A nanobody against a cobalamin-dependent protein from Actinomycetes

The starting design was a 120-residue nanobody (VHH) that set all three of its CDR loops against a patch of helices and adjoining loops on its target, a cobalamin-dependent protein from Actinomycetes. All structures and binding effects described here were predicted, not measured, and may be mistaken.

Target sequence, possibly one domain of the protein: MSPRRVVLVELARETTATHVARLLRDAGVEVVHAGYLESAEQIVRTVEQEDPDVVGLLGGPPPRGLREALGDVEVAAIGDKTPEEAAEMLAGVRTHTRHTPSDRAR

Starting nanobody: QVQLQESGGGLVQPGGSLRLSCAASGSTSIILKWGWYRQAPGKQREQVATIRSNGATNYADSVKGRFTISRDNAKNTVYLQMNSLKPEDTAVYYCNAIVATPDGYAEQSWGQGTQVTVSS

Here is the predicted structure of the unmutated complex.
């Protein structure tokens, strides 16, 4: 039984990534906090090195073309989610991703 | 601004083999991932095989064990070795590349396609 592995990437210099990482680790998720990365190439190289189940992107939208470059690796852009919502999404907790309109930010 | 040109298609009997090539020209950008896709008449384009810059490959179930994707980085070229060809492999085969751009994004580029026809 291997734990879920998440790579957190910051697309801006100030994000909630440290808080999200703590919440994920408390939930038993293996987290690589990659820090601030500026390009699709840097993100791809990190994913190839770390082999995660999901890449969490904080502080901005995915660089254009990133999803195509990563292929079948799940990419989750946090957007304006709270750290708690982001951690639930990245941990893959099914019951929290399909509930209540009060979590809508659309 | 990467341009892709496929070659190697043609007519072959069932059980035969073909090797497709796709050469990239133009920009000196880094290619993050190569792919081969195919589209038969009246069907949607489907992924056949991909190879990442680190060498990791992925294949459609329908071609596993019969097709092999490979690349030559020095020639900016990707290949598809197609063995044990079946009539169901008849399609236009397209080369695809995901290319890192100087502004930190990535762009998808497609070739014009090469016809593979497997017929007795």
């Amino acid at each position: 039984m291997s734990p879920r592995r998440v790579v957190l990437v910051e697309l801006a210099r100030e994000t909630t990534a440290t808080h999200v990482a703590r919440l994920l680790r408390d939930a038993g998720v293996e987290v690589v906090h990659a820090g601030y990365l500026e390009s699709a190439e840097q993100i791809v190289r990190t994913v190839e090195q770390e082999d995660p189940d999901v890449v969490g992107l904080l502080g901005g939208p995915p660089p254009r073309g990133l999803r195509e470059a990563l292929g079948d690796v799940e990419v989750a852009a946090i957007g304006d989610k709270t750290p708690e919502e982001a951690a639930e999404m990245l941990a893959g907790v099914r019951t929290h991703t399909r509930h209540t309109p009060s979590d809508r930010a659309r | 601004q990467v341009q892709l040109q496929e070659s190697g298609g043609g007519l072959v009997q069932p059980g035969g083999s073909l090797r497709l090539s796709c050469a990239a020209s133009g920009s000196t950008s880094i290619i993050l991932k190569w792919g081969w896709y195919r589209q038969a008449p009246g069907k949607q384009r489907e992924q056949v095989a991909t190879i990442r810059s680190n060498g990791a490959t992925n294949y459609a179930d329908s071609v596993k064990g019969r097709f092999t994707i490979s690349r030559d980085n020095a020639k900016n070229t990707v290949y598809l070795q197609m063995n044990s060809l079946k009539p169901e492999d008849t399609a236009v085969y397209y080369c695809n590349a995901i290319v890192a751009t100087p502004d930190g994004y990535a762009e998808q580029s497609w070739g014009q396609g090469t016809q593979v026809t497997v017929s007795s």

Residues are numbered sequentially along each chain, not by an antibody scheme. In CDR1 of the binder, L32 rested on target E41, and K33 hydrogen-bonded to the backbone of target E68. In CDR2, R52 bonded to the backbone of target A69 and L70, while N54 lay against target E48. In CDR3, I98 touched target E68 and A69, and G104 and A106 formed backbone-to-backbone hydrogen bonds with target A40 and R64, respectively. Binder Y105 covered target P63 and R64, and binder E107 made a salt bridge with that arginine.

Each trial mutated the best binder so far, called the parent sequence.

In the first trial, the K33->Y variant was predicted to be a far worse binder than the parent sequence. The lysine had donated a hydrogen bond to the backbone of target E68, whereas the tyrosine variant had no reliable placement on the target. A rigid aromatic ring may have been too bulky for this spot.

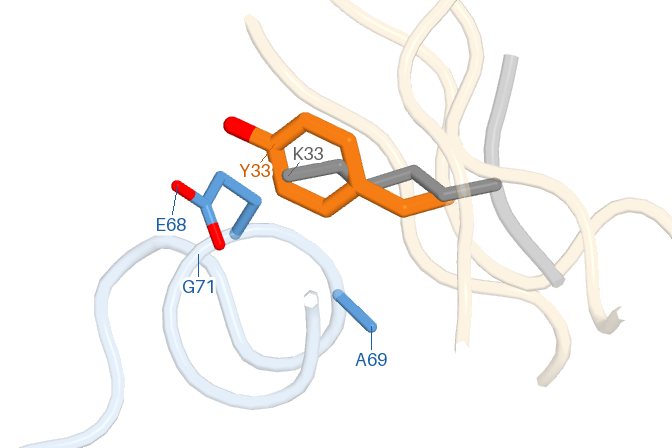
K33->Y is shown near target E68, A69 and G71, with the old side chain in gray, the new one in orange and target residues in blue. Each close-up shows one of several predicted models, with close polar atoms joined by dashes; the description keeps to bonds found in a majority of the models.

In simulations of the complex, the R52->H/A106->Q variant bound far less favorably than the parent sequence. R52 had reached the backbone of target A69 and L70, and A106 had lain against target G65 while bonding to R64. No dependable pose emerged for the variant. Histidine has less reach than arginine and glutamine needs more room than alanine, so either mutation could have been responsible.

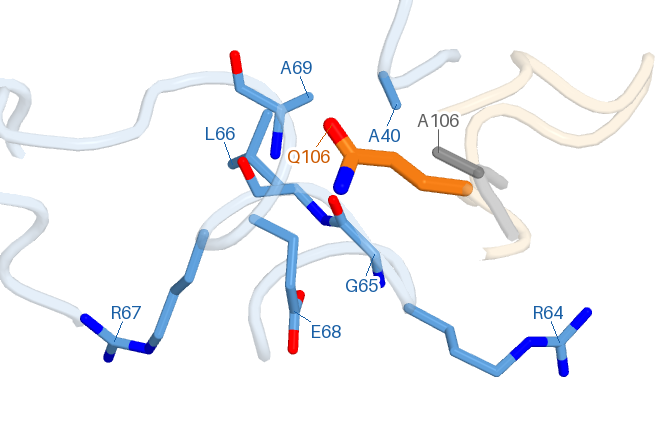
A106->Q, with the variant overlaid on the parent's pose, is shown with target A40 and R64 through A69.

The S53->N/Y105->V variant was assessed next, and its predicted binding was judged far worse. S53, in CDR2, had only grazed target E48, while the Y105 ring had spread over target P63 and R64. The modelled complex was too uncertain to show what replaced these contacts or which mutation did the harm.

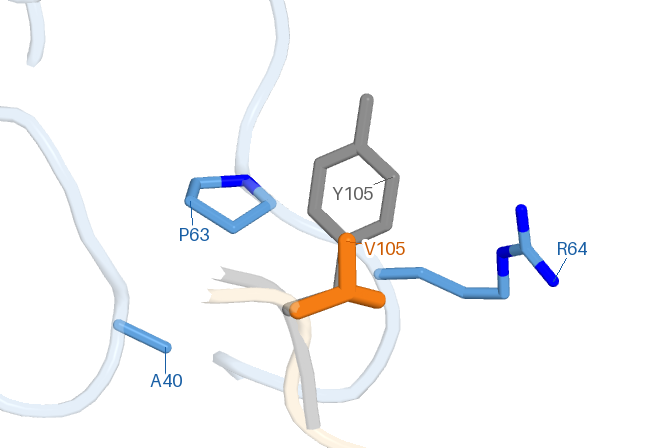
Y105->V is shown with target A40, P63 and R64.

The K33->L/I98->V variant was predicted to be a better binder than the parent sequence. L33 gave up the hydrogen bond to target E68 and merely brushed E68, A69 and G71, while V98 kept the contacts with target E68 and A69. Elsewhere, binder L32 gained a contact with target A69, and binder N58 a hydrogen bond to target D72. The shorter side chains may have let the nanobody settle more closely, although neither could be credited alone. Both mutations were carried forward.

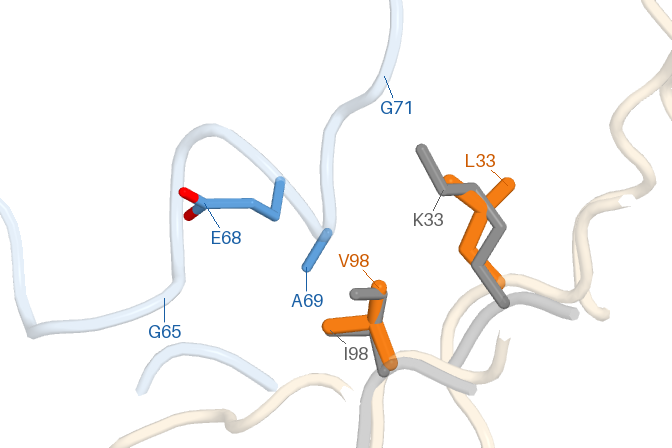
K33->L and I98->V are shown with target G65, E68, A69 and G71.

In simulations, the A106->I variant bound far less favorably than this new parent sequence. The alanine had sat against target G65, with its backbone bonded to that of R64, and the variant found no convincing pose. Where two main chains approach so closely, there was probably little room for a branched side chain.

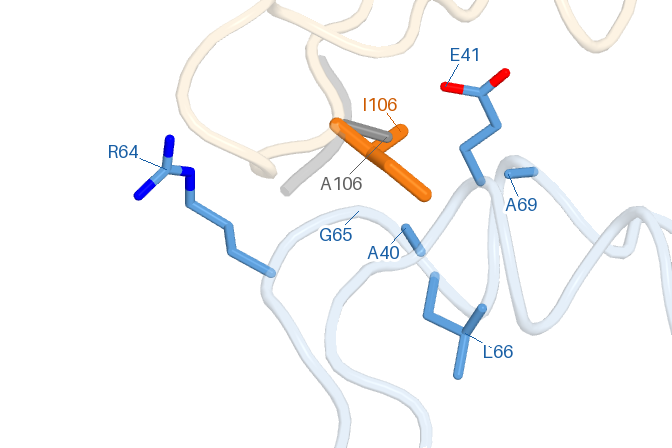
A106->I, with the variant overlaid on the parent's pose, is shown with target A40, E41, R64, G65, L66 and A69.

When L33->G/S53->P was compared with the parent sequence, its computed binding was judged worse. G33 lost the leucine's light touch on the target, and P53 rested on target E48 without the hydrogen bond that serine made in the parent. Binder N54 gained a backbone hydrogen bond to E48, but R52 lost its bonds to the backbone of target A69 and L70. Glycine loosens a chain and proline constrains it, so either might have shifted the loops.

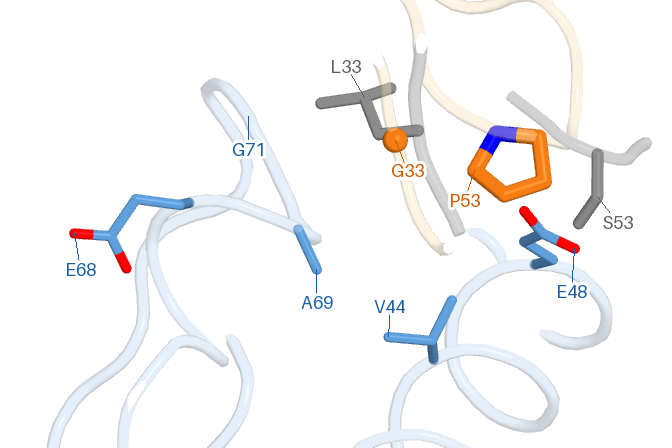
L33->G and S53->P are shown with target V44, E48, E68, A69 and G71.

The N54->R variant was predicted to be a worse binder than the parent sequence. Like the asparagine, the arginine lay against target E48, but it formed no salt bridge despite its complementary charge. Binder R52 and S53 gained contacts with E48, while binder D103 lost a salt bridge to target R64. The gains in CDR2 may have come at the expense of CDR3.

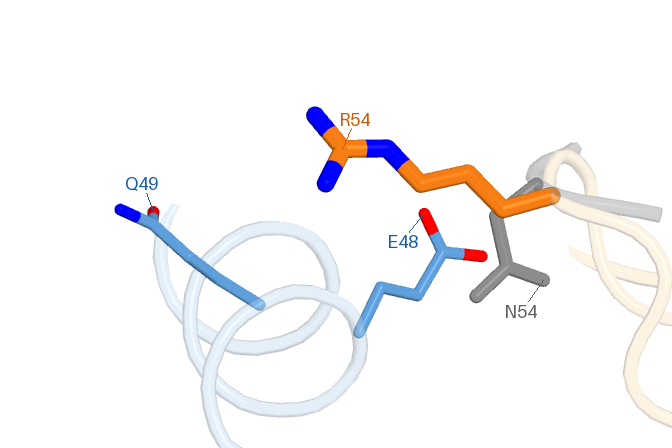
N54->R is shown with target E48 and Q49.

In the modelled complex, the L33->I/N58->P variant bound far less favorably than the parent sequence. L33 had skimmed target E68, A69 and G71, and N58, in CDR2, had hydrogen-bonded to target D72. The variant could not be placed with confidence. Proline cannot donate that bond, and isoleucine branches closer to the backbone than leucine, but the two effects were not separated.

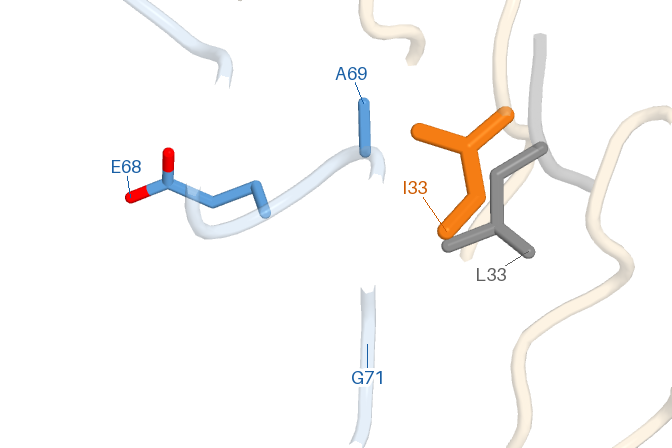
L33->I is shown with target E68, A69 and G71.

The L32->S variant was weighed against the parent sequence, and its predicted binding was far worse. The leucine had spanned target E41 and A69, linking two helical parts of the site, and with serine no trustworthy pose was found. A small polar side chain presumably could not supply the same nonpolar cover.

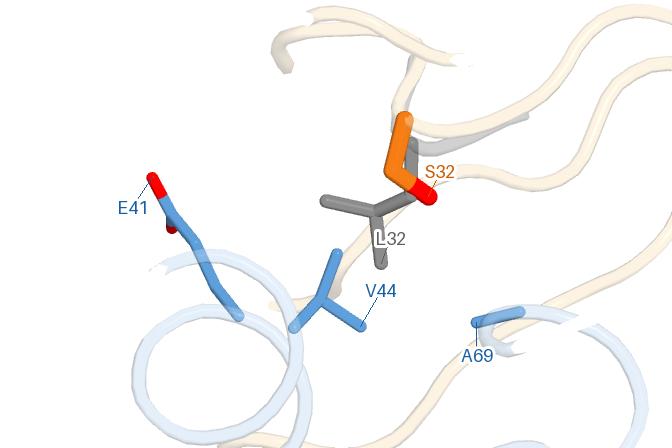
L32->S, with the variant overlaid on the parent's pose, is shown with target E41, V44 and A69.

The A106->V variant was computed to be a far worse binder than the parent sequence. Alanine's close fit against target R64 and G65 gave way to an uncertain placement, as it had with isoleucine. Valine adds only two carbons, which strengthened the inference that this position had almost no spare room.

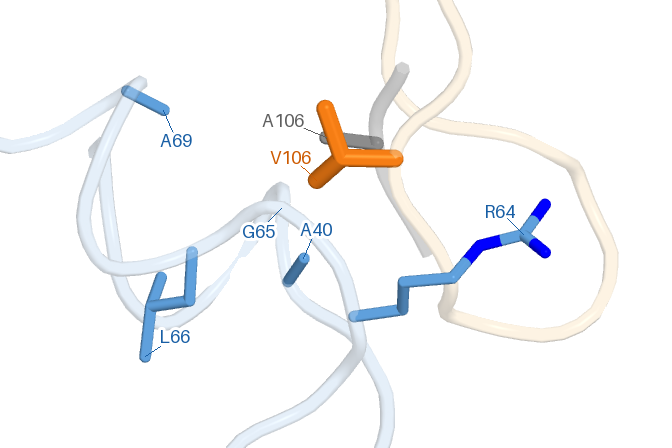
A106->V is shown with target A40, R64, G65, L66 and A69.

In simulations, the Q108->E variant bound about as favorably as the parent sequence. The glutamate, in CDR3, lay against target E68 as the glutamine had, now bringing like charges together, and binder N58 lost its hydrogen bond to target D72. The contacts did not explain why these changes were tolerated. The mutation was not kept.

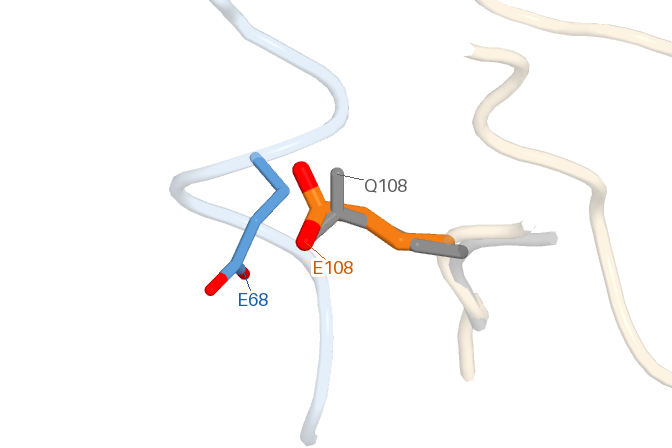
Q108->E is shown with target E68.

Set against the parent sequence, the V98->L variant was judged far worse in predicted binding. The leucine still touched target E68 and A69, and binder L33 moved onto A69. However, binder D103 lost its salt bridge to target R64, and Q108 its contact with target E68. Valine and the original isoleucine both branch at the beta carbon, so leucine's different shape may have disturbed the rest of CDR3.

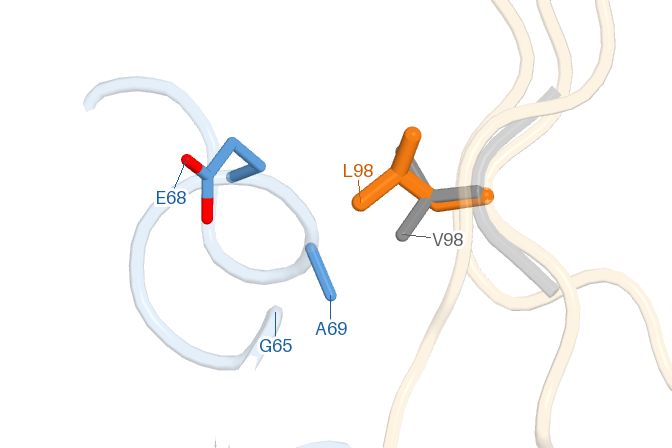
V98->L is shown with target G65, E68 and A69.

The L32->Y/G104->T variant was predicted to be a far worse binder than the parent sequence. L32 had fitted against target E41 and A69, and G104 had bonded to the backbone of target A40. The variant yielded no well-defined complex. Both mutations added bulk at close contacts, and either could have crowded the interface.

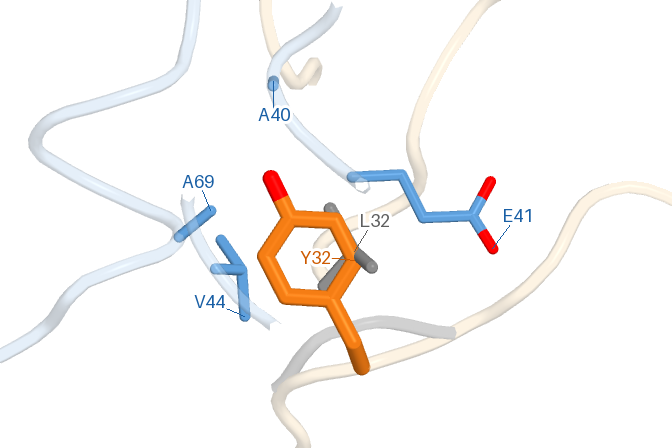
L32->Y, with the variant overlaid on the parent's pose, is shown with target A40, E41, V44 and A69.

In simulations, the R52->K/V98->T variant bound about as favorably as the parent sequence. R52 had made a salt bridge with target E48 and bonded to the backbone of A69 and L70, whereas the lysine paired with target D72 instead. Binder S53 also lost its hydrogen bond to E48. T98, branched like valine, kept the contacts with target E68 and A69. The new salt bridge may have offset the losses, and the parent sequence remained unchanged.

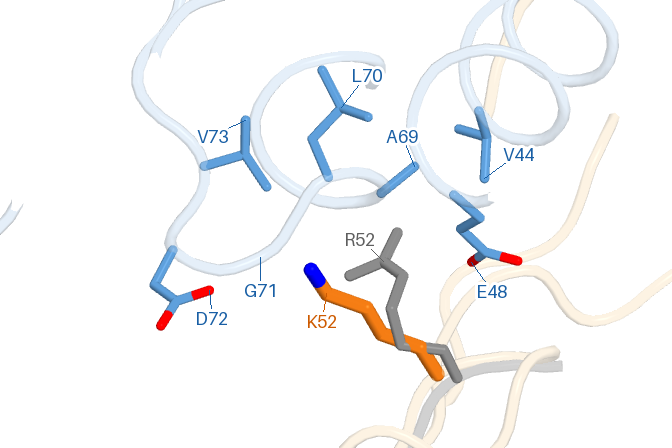
R52->K is shown with target V44, E48 and A69 through V73.

The Y105->I/A106->T variant was compared with the parent sequence, and its predicted binding was judged far worse. The original pair had lined the target loop from P63 to G65, and the new pair gave no reliable pose. Threonine resembles valine in shape, so crowding at position 106 was plausible, although I105 may also have contributed.

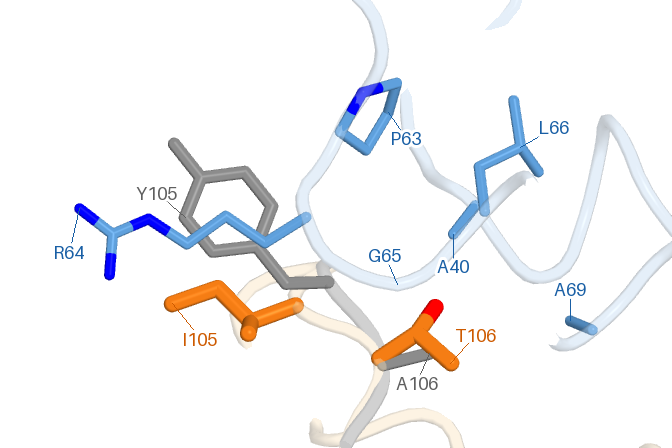
Y105->I and A106->T are shown with target A40, P63, R64, G65, L66 and A69.

The Y105->D variant was predicted to be a better binder than the parent sequence. The aspartate gave up the tyrosine's contact with target P63 but stayed against R64 and added a hydrogen bond to its backbone. Binder R52 gained a contact with target E48, while binder E107 lost its salt bridge to target R64. A short carboxylate is a good acceptor for an exposed backbone amide, and that bond may have been worth more than the ring's broad cover. The mutation was carried forward.

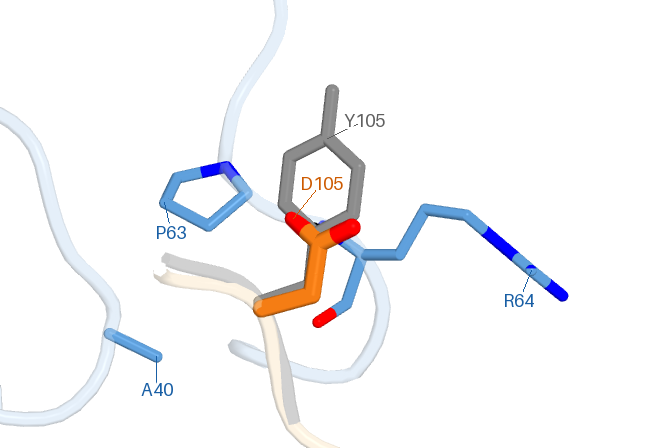
Y105->D is shown with target A40, P63 and R64.

In the modelled complex, the A100->Y variant bound far less favorably than the updated parent sequence. The alanine, in CDR3, had scarcely reached target E41. The tyrosine lay against both A40 and E41, and binder L32 gained a contact with target V44. These added contacts did not explain the loss, though the large ring may have strained the loop.

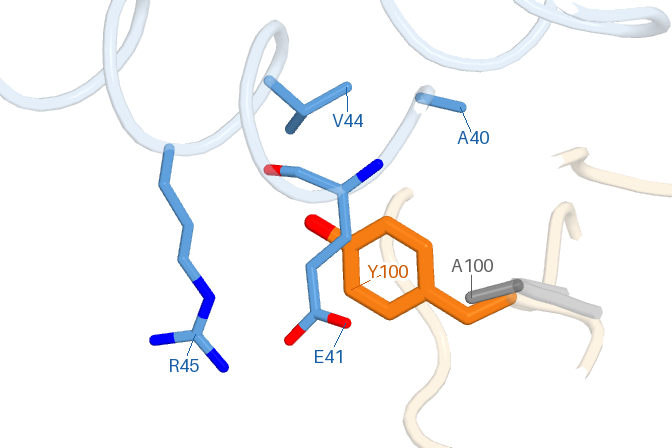
A100->Y is shown with target A40, E41, V44 and R45.

The R52->Q variant was assessed against the parent sequence, and its computed binding was judged roughly equivalent. Glutamine kept the contact with target E48 but lost the arginine's hold on A69 and L70. Binder S53 gained a backbone hydrogen bond to target E48, which may have compensated. The mutation was not retained.

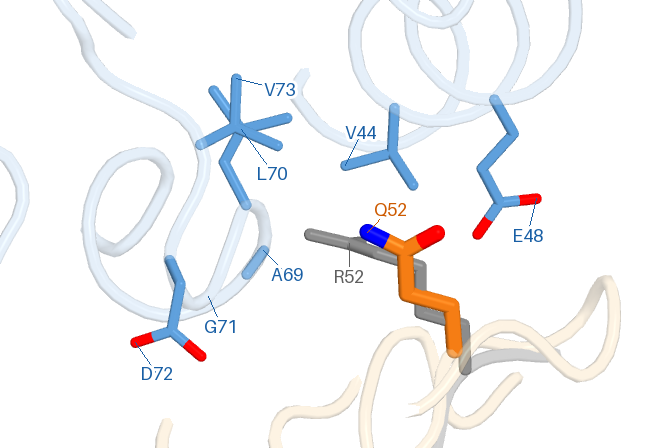
R52->Q is shown with target V44, E48 and A69 through V73.

The best design overall carried K33->L/I98->V/Y105->D. It was predicted to bind far better than the starting design, and its interface was modelled with confidence.

Final nanobody: QVQLQESGGGLVQPGGSLRLSCAASGSTSIILLWGWYRQAPGKQREQVATIRSNGATNYADSVKGRFTISRDNAKNTVYLQMNSLKPEDTAVYYCNAVVATPDGDAEQSWGQGTQVTVSS

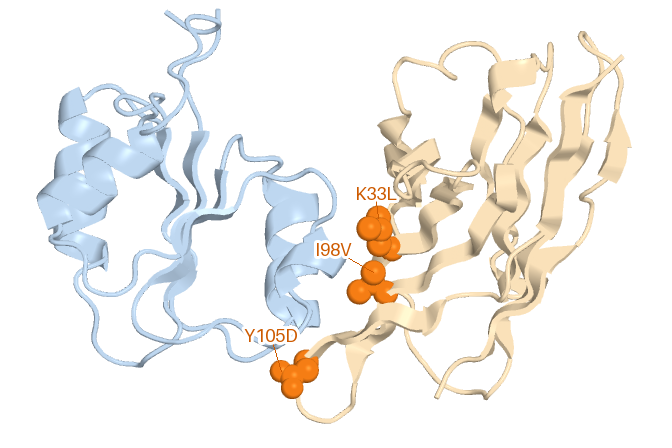
The whole final complex is shown with the target in pale blue, the binder in pale orange and the side chains from K33->L/I98->V/Y105->D as orange spheres.

Against this target, the predictions favored a CDR3 that lay close to the target's main chain, with binder G104 bonded to target A40, and aspartate at 105 and a small alanine at 106 both bonded to target R64. Over target E41, E68 and A69, they favored leucines at binder positions 32 and 33 together with a compact, beta-branched residue such as valine at 98. CDR2 met the acidic target residues E48 and D72 with polar side chains at 52, 53, 54 and 58. Position 52 was fairly forgiving, accepting glutamine, or lysine alongside T98, in place of arginine.

The predictions argued against enlarging binder A106, placing tyrosine at 33 or 100, and using serine at 32, arginine at 54 or leucine at 98. Prolines in CDR2 and branched nonpolar residues at 105 also appeared only in poorer variants, though always with a second mutation. On the whole, a close fit and hydrogen bonds to the target's backbone were favored over added bulk.